The surface this nanobody covers is a patch of helices and loops on a bromodomain-containing protein from Cryptophyceae. It is rich in aromatic and aliphatic side chains, with polar and charged groups scattered among them.

Target sequence: MSGQKSEWVKKCIGILKVLKNHKHGWVFSEPVDPVKLNIPDYLEIIKKPMDLGTVRTHLDNGTITNPEEFKTNVVLTFDNAMRYNPSNHDVHIMAKTLKEVRTRLVAKLPPVTITIP

Starting nanobody sequence: QVQLVESGGGLVQAGDSLRLSCAASGRSFSGYNMGWFRQAPGKERERVASILARSGSTDYADSVKGRFTISRDNAKRTLYLQMNTLKPEDTAVYYCAAFTPSTQGYWGQGTQVTVSS

Backbone model:
């Protein structure tokens, strides 16, 4: 069962490869560790931490179940950095750049089919 | 806050090896994703190698794979780049960098590596 991946998942993995291989992408590849970084306010400001490595793990284990959830979590990765860091800091600018790259890439994903009663 | 100082650069001949060190001062060294970058005259700064804080996962530019090895020693607060089989194309100023999605990035001042043919 786990050896075969649907087409939209394969496309999402490809998008992640492009984002991670971008010159700024490595910065966003793992969770922020507020204890090791001595930033105790991080989890007060950032309610749902996310990173590109965790997105890949959630694709692989089925936690992300459709293209819209994928898009939401990738955007969240960059929005968290933009929220926590002032707009003139390098990491804020890097995140904004990657968010723009992501927008072009995700336009190729199929729309999610959701019917709510 | 982190301060980074590179050392170990110099003039060598093609085929030689060289080891760069990057000494970090300040708190939180172990929480940073770290990388080595280089910039040759007239070119953009490029990532040569990176190592992630949490997993220790490494990545390399295609031009250096199999020849360069990045490593870190958190107890000594030092990042290393072992450069084997050096080529004239490796001539550049090499920079150590530390980045997270939650802080402004930090850069060293660089160390010159010159490889003569």

Residues are numbered sequentially along each chain, without an antibody numbering scheme. Every structure and binding effect described here comes from computation, and none has been measured at the bench.

In the starting model, the binder's CDR3 loop lays F99 against target W26, V27, V91 and M94. Binder P101 and S102 sit among target V27, F28, V32, Y42 and Y84, while P101 and T103 form backbone hydrogen bonds with target N85. CDR2 meets the target loop from S29 to P31. Binder S28, Y32 and T100 gather around target L37, and binder N33, F37, R47 and S50 around target W26. Each mutant is made from the current lead, initially this starting design, and compared with it.

L52S, in CDR2, is predicted to bind more weakly. The leucine rests against target S29 and E30, whereas serine keeps only E30, adding a hydrogen bond to it. The new bond apparently does not repay the lost nonpolar surface, a reminder that polar target residues also offer carbon atoms to pack against.

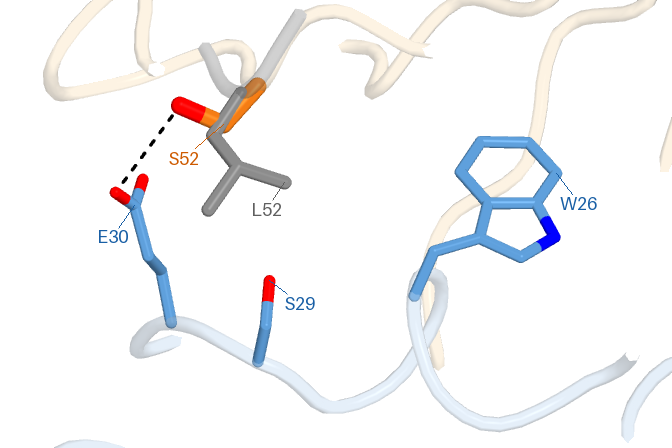
L52S is shown near target W26, S29 and E30, with the old side chain gray, the new one orange and target residues blue, as in all the close-ups. Only one of the repeated predictions is pictured each time, with dashes for its possible hydrogen bonds; the text goes by what most predictions agree on, which may be fewer bonds.

S102M, in CDR3, is expected to hurt. Methionine keeps the serine's contacts with target V32, Y42 and Y84 and reaches I39 and A81 as well. Binder A53 gains a backbone hydrogen bond to target E30, but binder T103 loses its bond to N85. Accommodating the longer side chain may disturb the neighboring backbone.

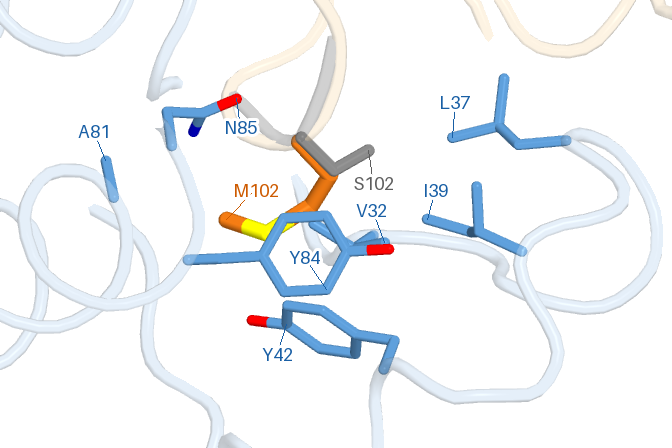
S102M is drawn with target V32, I39, Y42, A81, Y84 and N85.

With L52V, binding is predicted to be much weaker. No reliable bound arrangement emerges, so there are no new contacts to compare with leucine's on target S29 and E30. Valine is shorter and branches next to the backbone, which may suit this loop poorly, though that is only an inference.

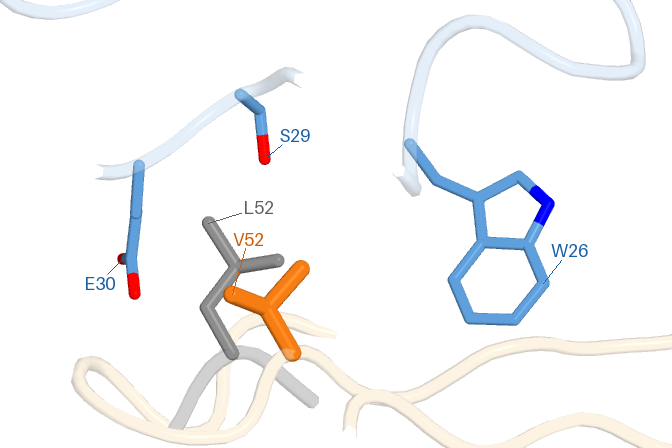
L52V appears beside target W26, S29 and E30.

G35E, in CDR1, is expected to hurt. The glycine only grazes target W26, and glutamate makes similarly faint contact with H24, W26 and V27. The larger changes lie elsewhere: binder F37 moves from target W26 to H24, binder N33 stops packing against W26, and binder S28 stops packing against L37. Binder D59 now meets W26 and binder R54 forms a salt bridge with target D33, but the rearrangement seems to cost more than it returns.

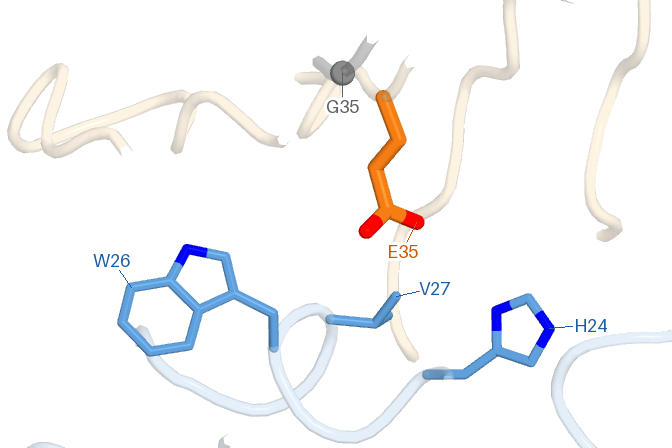
G35E is shown with target H24, W26 and V27.

The L52R mutant is predicted to bind far more weakly, and the model cannot place it on the target with confidence. A positive charge near target E30 looks attractive on paper, yet it does not replace leucine's fit against S29 and E30. Together with serine and valine, this suggests that the particular shape of leucine matters.

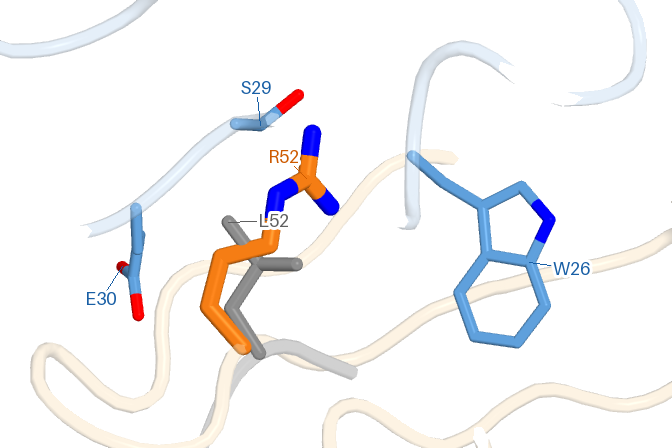
L52R is drawn alongside target W26, S29 and E30.

Weaker binding is predicted for S55N, also in CDR2. Serine bonds to target E30 through both its backbone and its side chain, and asparagine retains only the backbone bond. Although binder A53 picks up a backbone bond to E30, the short hydroxyl is probably better placed for this glutamate than the longer amide.

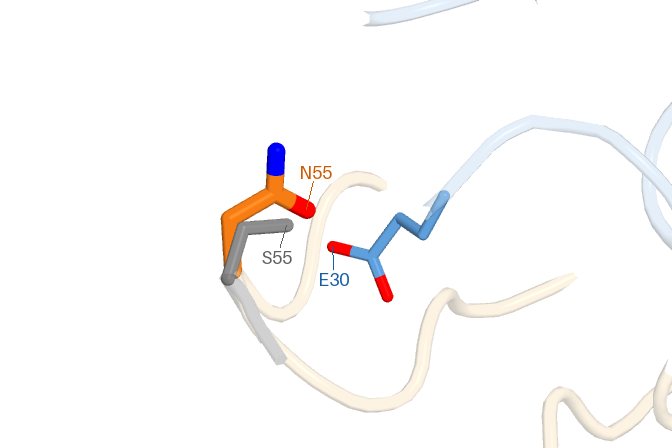
S55N is shown next to target E30.

S102I is expected to hurt. Isoleucine adds target L37 and I39 to the serine's V32, Y42 and Y84, with no contact lost. The contacts alone do not explain the result, but touching more hydrophobic residues evidently need not mean a better fit.

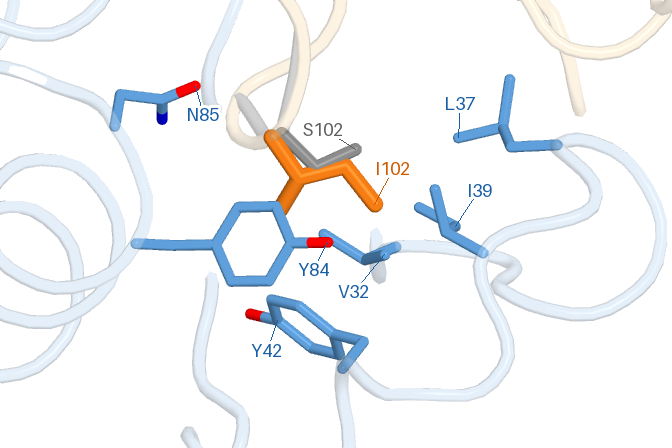
S102I sits among target V32, L37, I39, Y42 and Y84.

For S102D, the prediction is much weaker binding. Aspartate touches the same target residues as serine, plus I39, while binder P101 loses contact with target V27. A carboxylate is costly to strip of water, and these largely nonpolar neighbors probably offer little compensation.

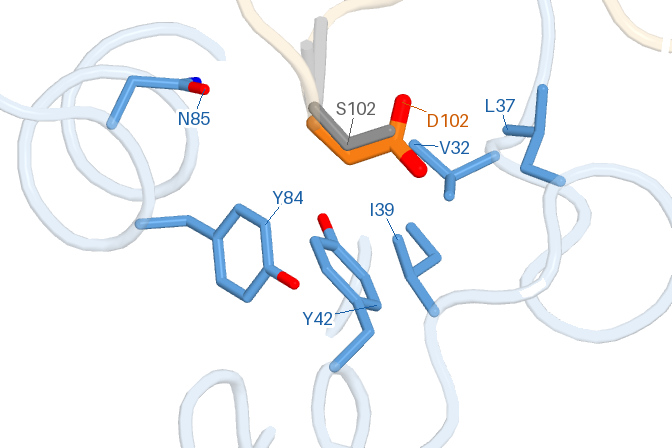
S102D is drawn with target V32, I39, Y42 and Y84.

T100S, in CDR3, is predicted to bind more tightly. Both threonine and serine lie against target L37, so the contacts reveal no cause. Removing a methyl group may ease crowding or let the loop settle more comfortably. This mutant becomes the current lead.

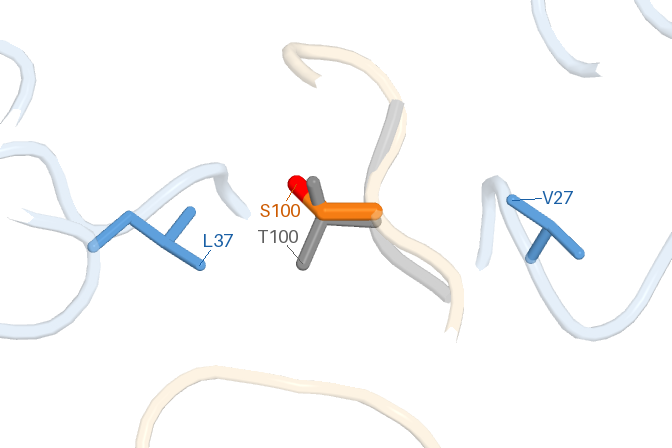
T100S is shown with target V27 and L37.

S100N is expected to hurt relative to that new lead. Asparagine still meets target L37 and gains no hydrogen bond. As with threonine, the extra bulk may be unwelcome where serine already makes the contact, so serine stays.

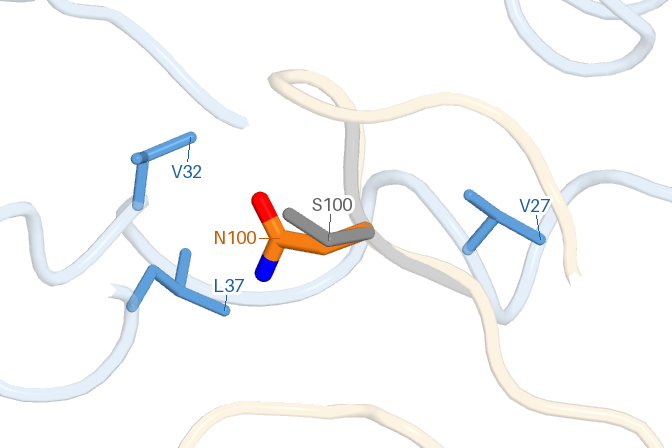
S100N appears near target V27, V32 and L37.

P101E, in CDR3, is predicted to bind far more weakly. Glutamate keeps the proline's contacts with target F28 and V32 and its backbone bond to N85, but gives up V27 and forms a hydrogen bond to Y42. There are gains elsewhere, including a bond from binder N33 to the backbone of target W26. These are probably outweighed by placing a charge among hydrophobic residues and removing the ring that stiffens the loop.

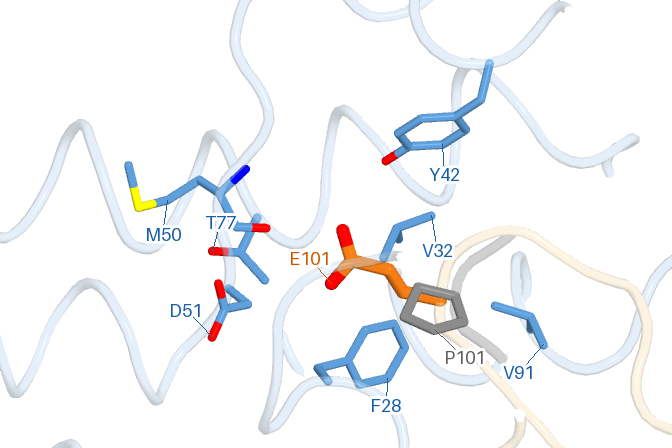
P101E is drawn with target residues including F28, V32, Y42 and V91.

G105A, toward the end of CDR3, is expected to help. Like glycine, alanine only brushes target D90 and V91, and the one gain is that binder L52 regains its contact with target S29, which comes and goes between models. Alanine permits fewer backbone conformations than glycine, so it may steady the loop. The current lead now carries T100S+G105A.

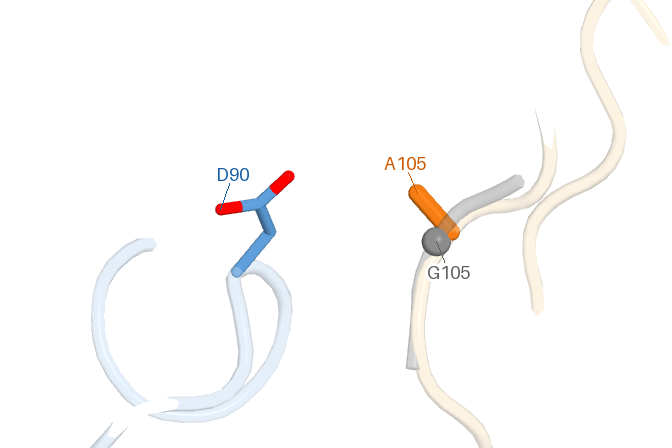
G105A is shown beside target D90.

N33F, in CDR1, is expected to hurt badly. Asparagine packs against target W26 and hydrogen-bonds to the backbone of V27. Phenylalanine touches W26, V27 and E30 but cannot make that bond, and binder P101 loses its own contact with V27. The ring likely crowds a spot better served by a compact polar group.

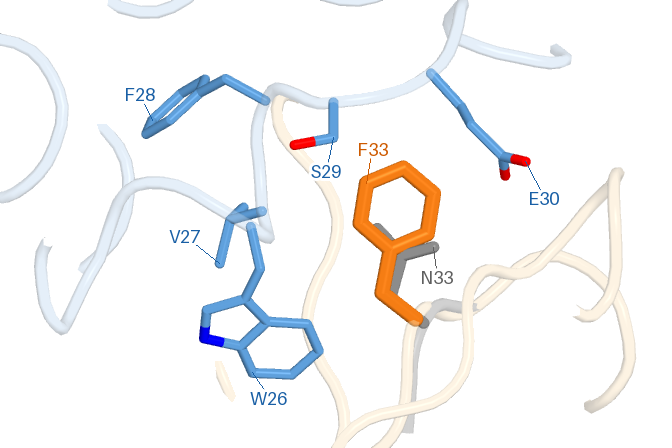
N33F is drawn against target W26, V27, F28, S29 and E30.

S102H is predicted to leave binding about the same. Histidine keeps target Y42 and Y84 and trades V32 for L37 and I39, while binder S100 loses target L37 and binder L52 loses target S29. The gains and losses may simply cancel, and the current lead keeps its serine. Since histidine is tolerated, size alone cannot explain the preferences at this position.

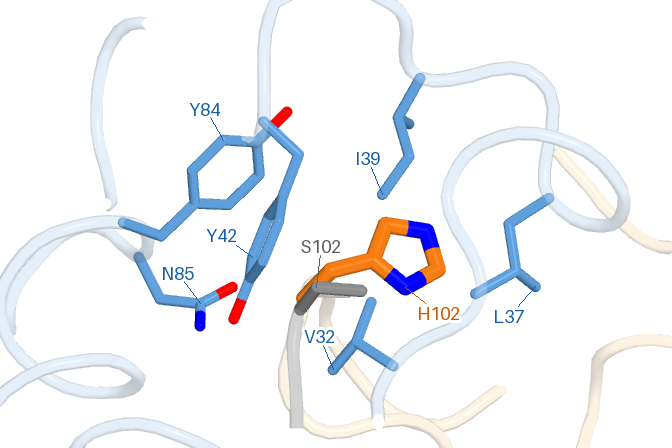
S102H is shown among target V32, L37, I39, Y42 and Y84.

Much weaker binding is predicted for S102Y. The model finds no trustworthy complex, leaving nothing to compare with serine's contacts on target V32, Y42 and Y84. Tyrosine is longer than histidine and may exceed what this site can accommodate.

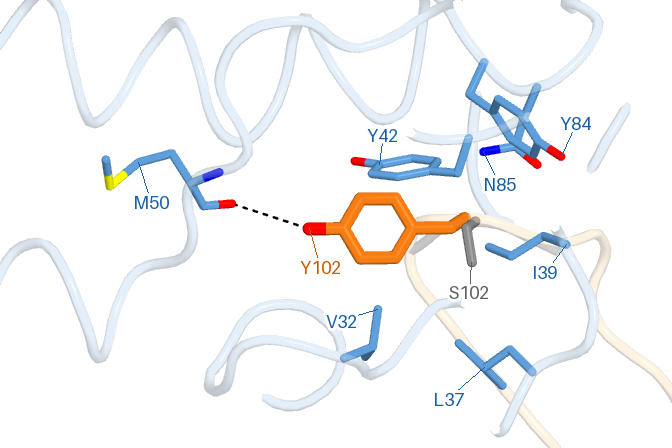
S102Y appears with target V32, L37, I39, Y42, M50 and Y84.

S100R is expected to hurt severely. Serine sits against target L37, whereas the arginine mutant has no dependable bound position. A long, charged side chain seems ill-suited to this nonpolar neighbor, in keeping with serine outperforming both threonine and asparagine.

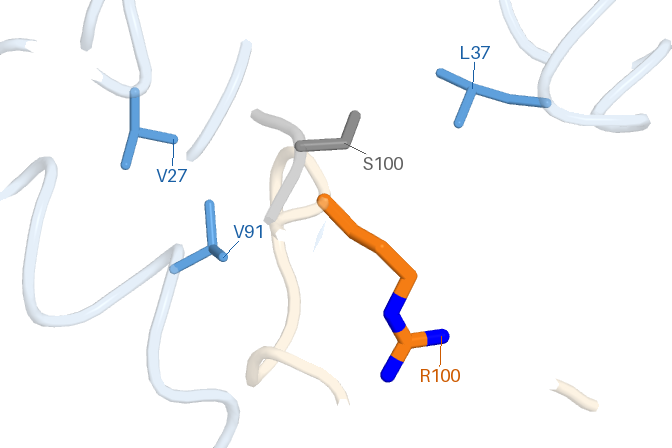
S100R, laid onto the earlier design's pose, is shown with target V27, L37 and V91.

The G31M mutant, altered in CDR1, is predicted to bind much more weakly. Glycine makes only glancing contact with target K36 and L37, and with methionine the placement of the binder becomes uncertain. There may be no room for the side chain, or the loop may need a backbone shape that glycine adopts most easily.

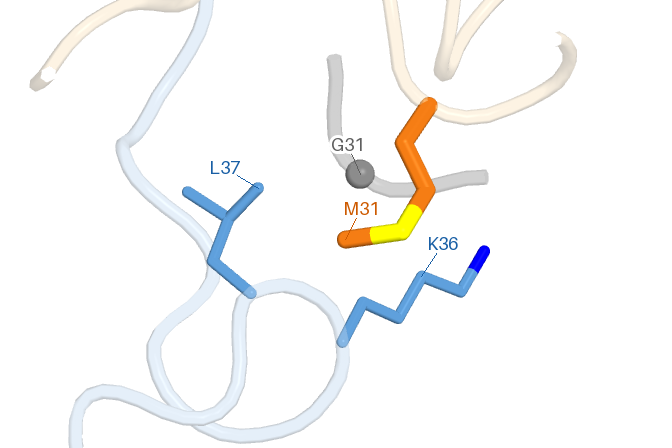
G31M is drawn near target K36 and L37.

Q104P, in CDR3, is predicted to bind more tightly. Proline rests against target H89 just as glutamine does, so a new packing partner is not the explanation. Its ring restricts the backbone and may hold the loop closer to its bound shape. The edit joins the current lead.

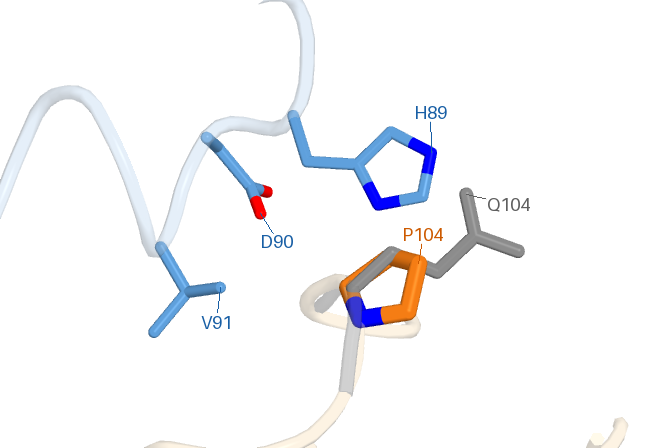
Q104P is shown with target H89, D90 and V91.

The best design overall is T100S+G105A+Q104P, which is predicted to bind far more tightly than the starting nanobody. Its interface is modelled with confidence and preserves most of the original contacts. Binder A105 now forms a backbone hydrogen bond with target D90 and binder L52 also reaches target W26, while the contacts of binder F37 with W26 and binder F99 with V91 are no longer seen.

Final nanobody sequence: QVQLVESGGGLVQAGDSLRLSCAASGRSFSGYNMGWFRQAPGKERERVASILARSGSTDYADSVKGRFTISRDNAKRTLYLQMNTLKPEDTAVYYCAAFSPSTPAYWGQGTQVTVSS

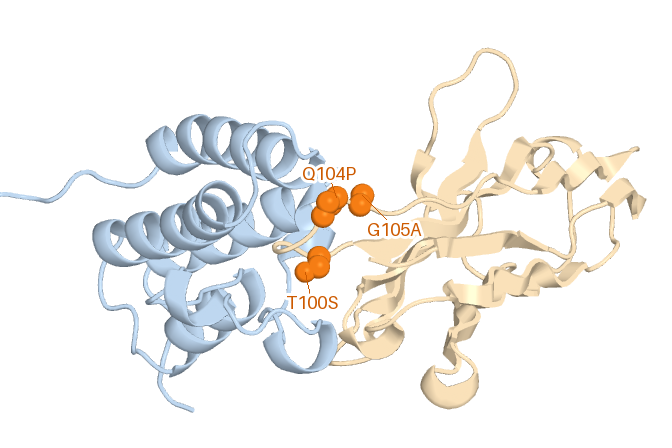
The whole final complex is shown with the target pale blue, the binder pale orange and the side chains that differ from the start as orange spheres.

For this target, the predictions favor a close-fitting CDR3 built from mostly compact side chains. Binder F99 covers target W26, V27 and M94, although no edit tests it. Binder position 100 does best with serine against target L37, and position 101 with the nonpolar ring of proline against V27, F28 and V32. Position 102 accepts serine or histidine beside target Y42 and Y84. Proline at 104 and alanine at 105 are preferred near target H89 and D90, plausibly because they steady a loop whose backbone bonds to N85 and D90.

Outside CDR3, the predictions favor leucine at binder position 52 against target S29 and E30, serine at 55 to hydrogen-bond with E30, asparagine at 33 to bond with the backbone of target V27, and glycine at 31 and 35. They argue against charged side chains at binder positions 35, 52 and 100 to 102, bulky hydrophobic ones at 31 and 33, and methionine, isoleucine or tyrosine at 102. Extra contacts are a poor guide on this surface, where the predicted gains come from small edits that keep the same packing partners.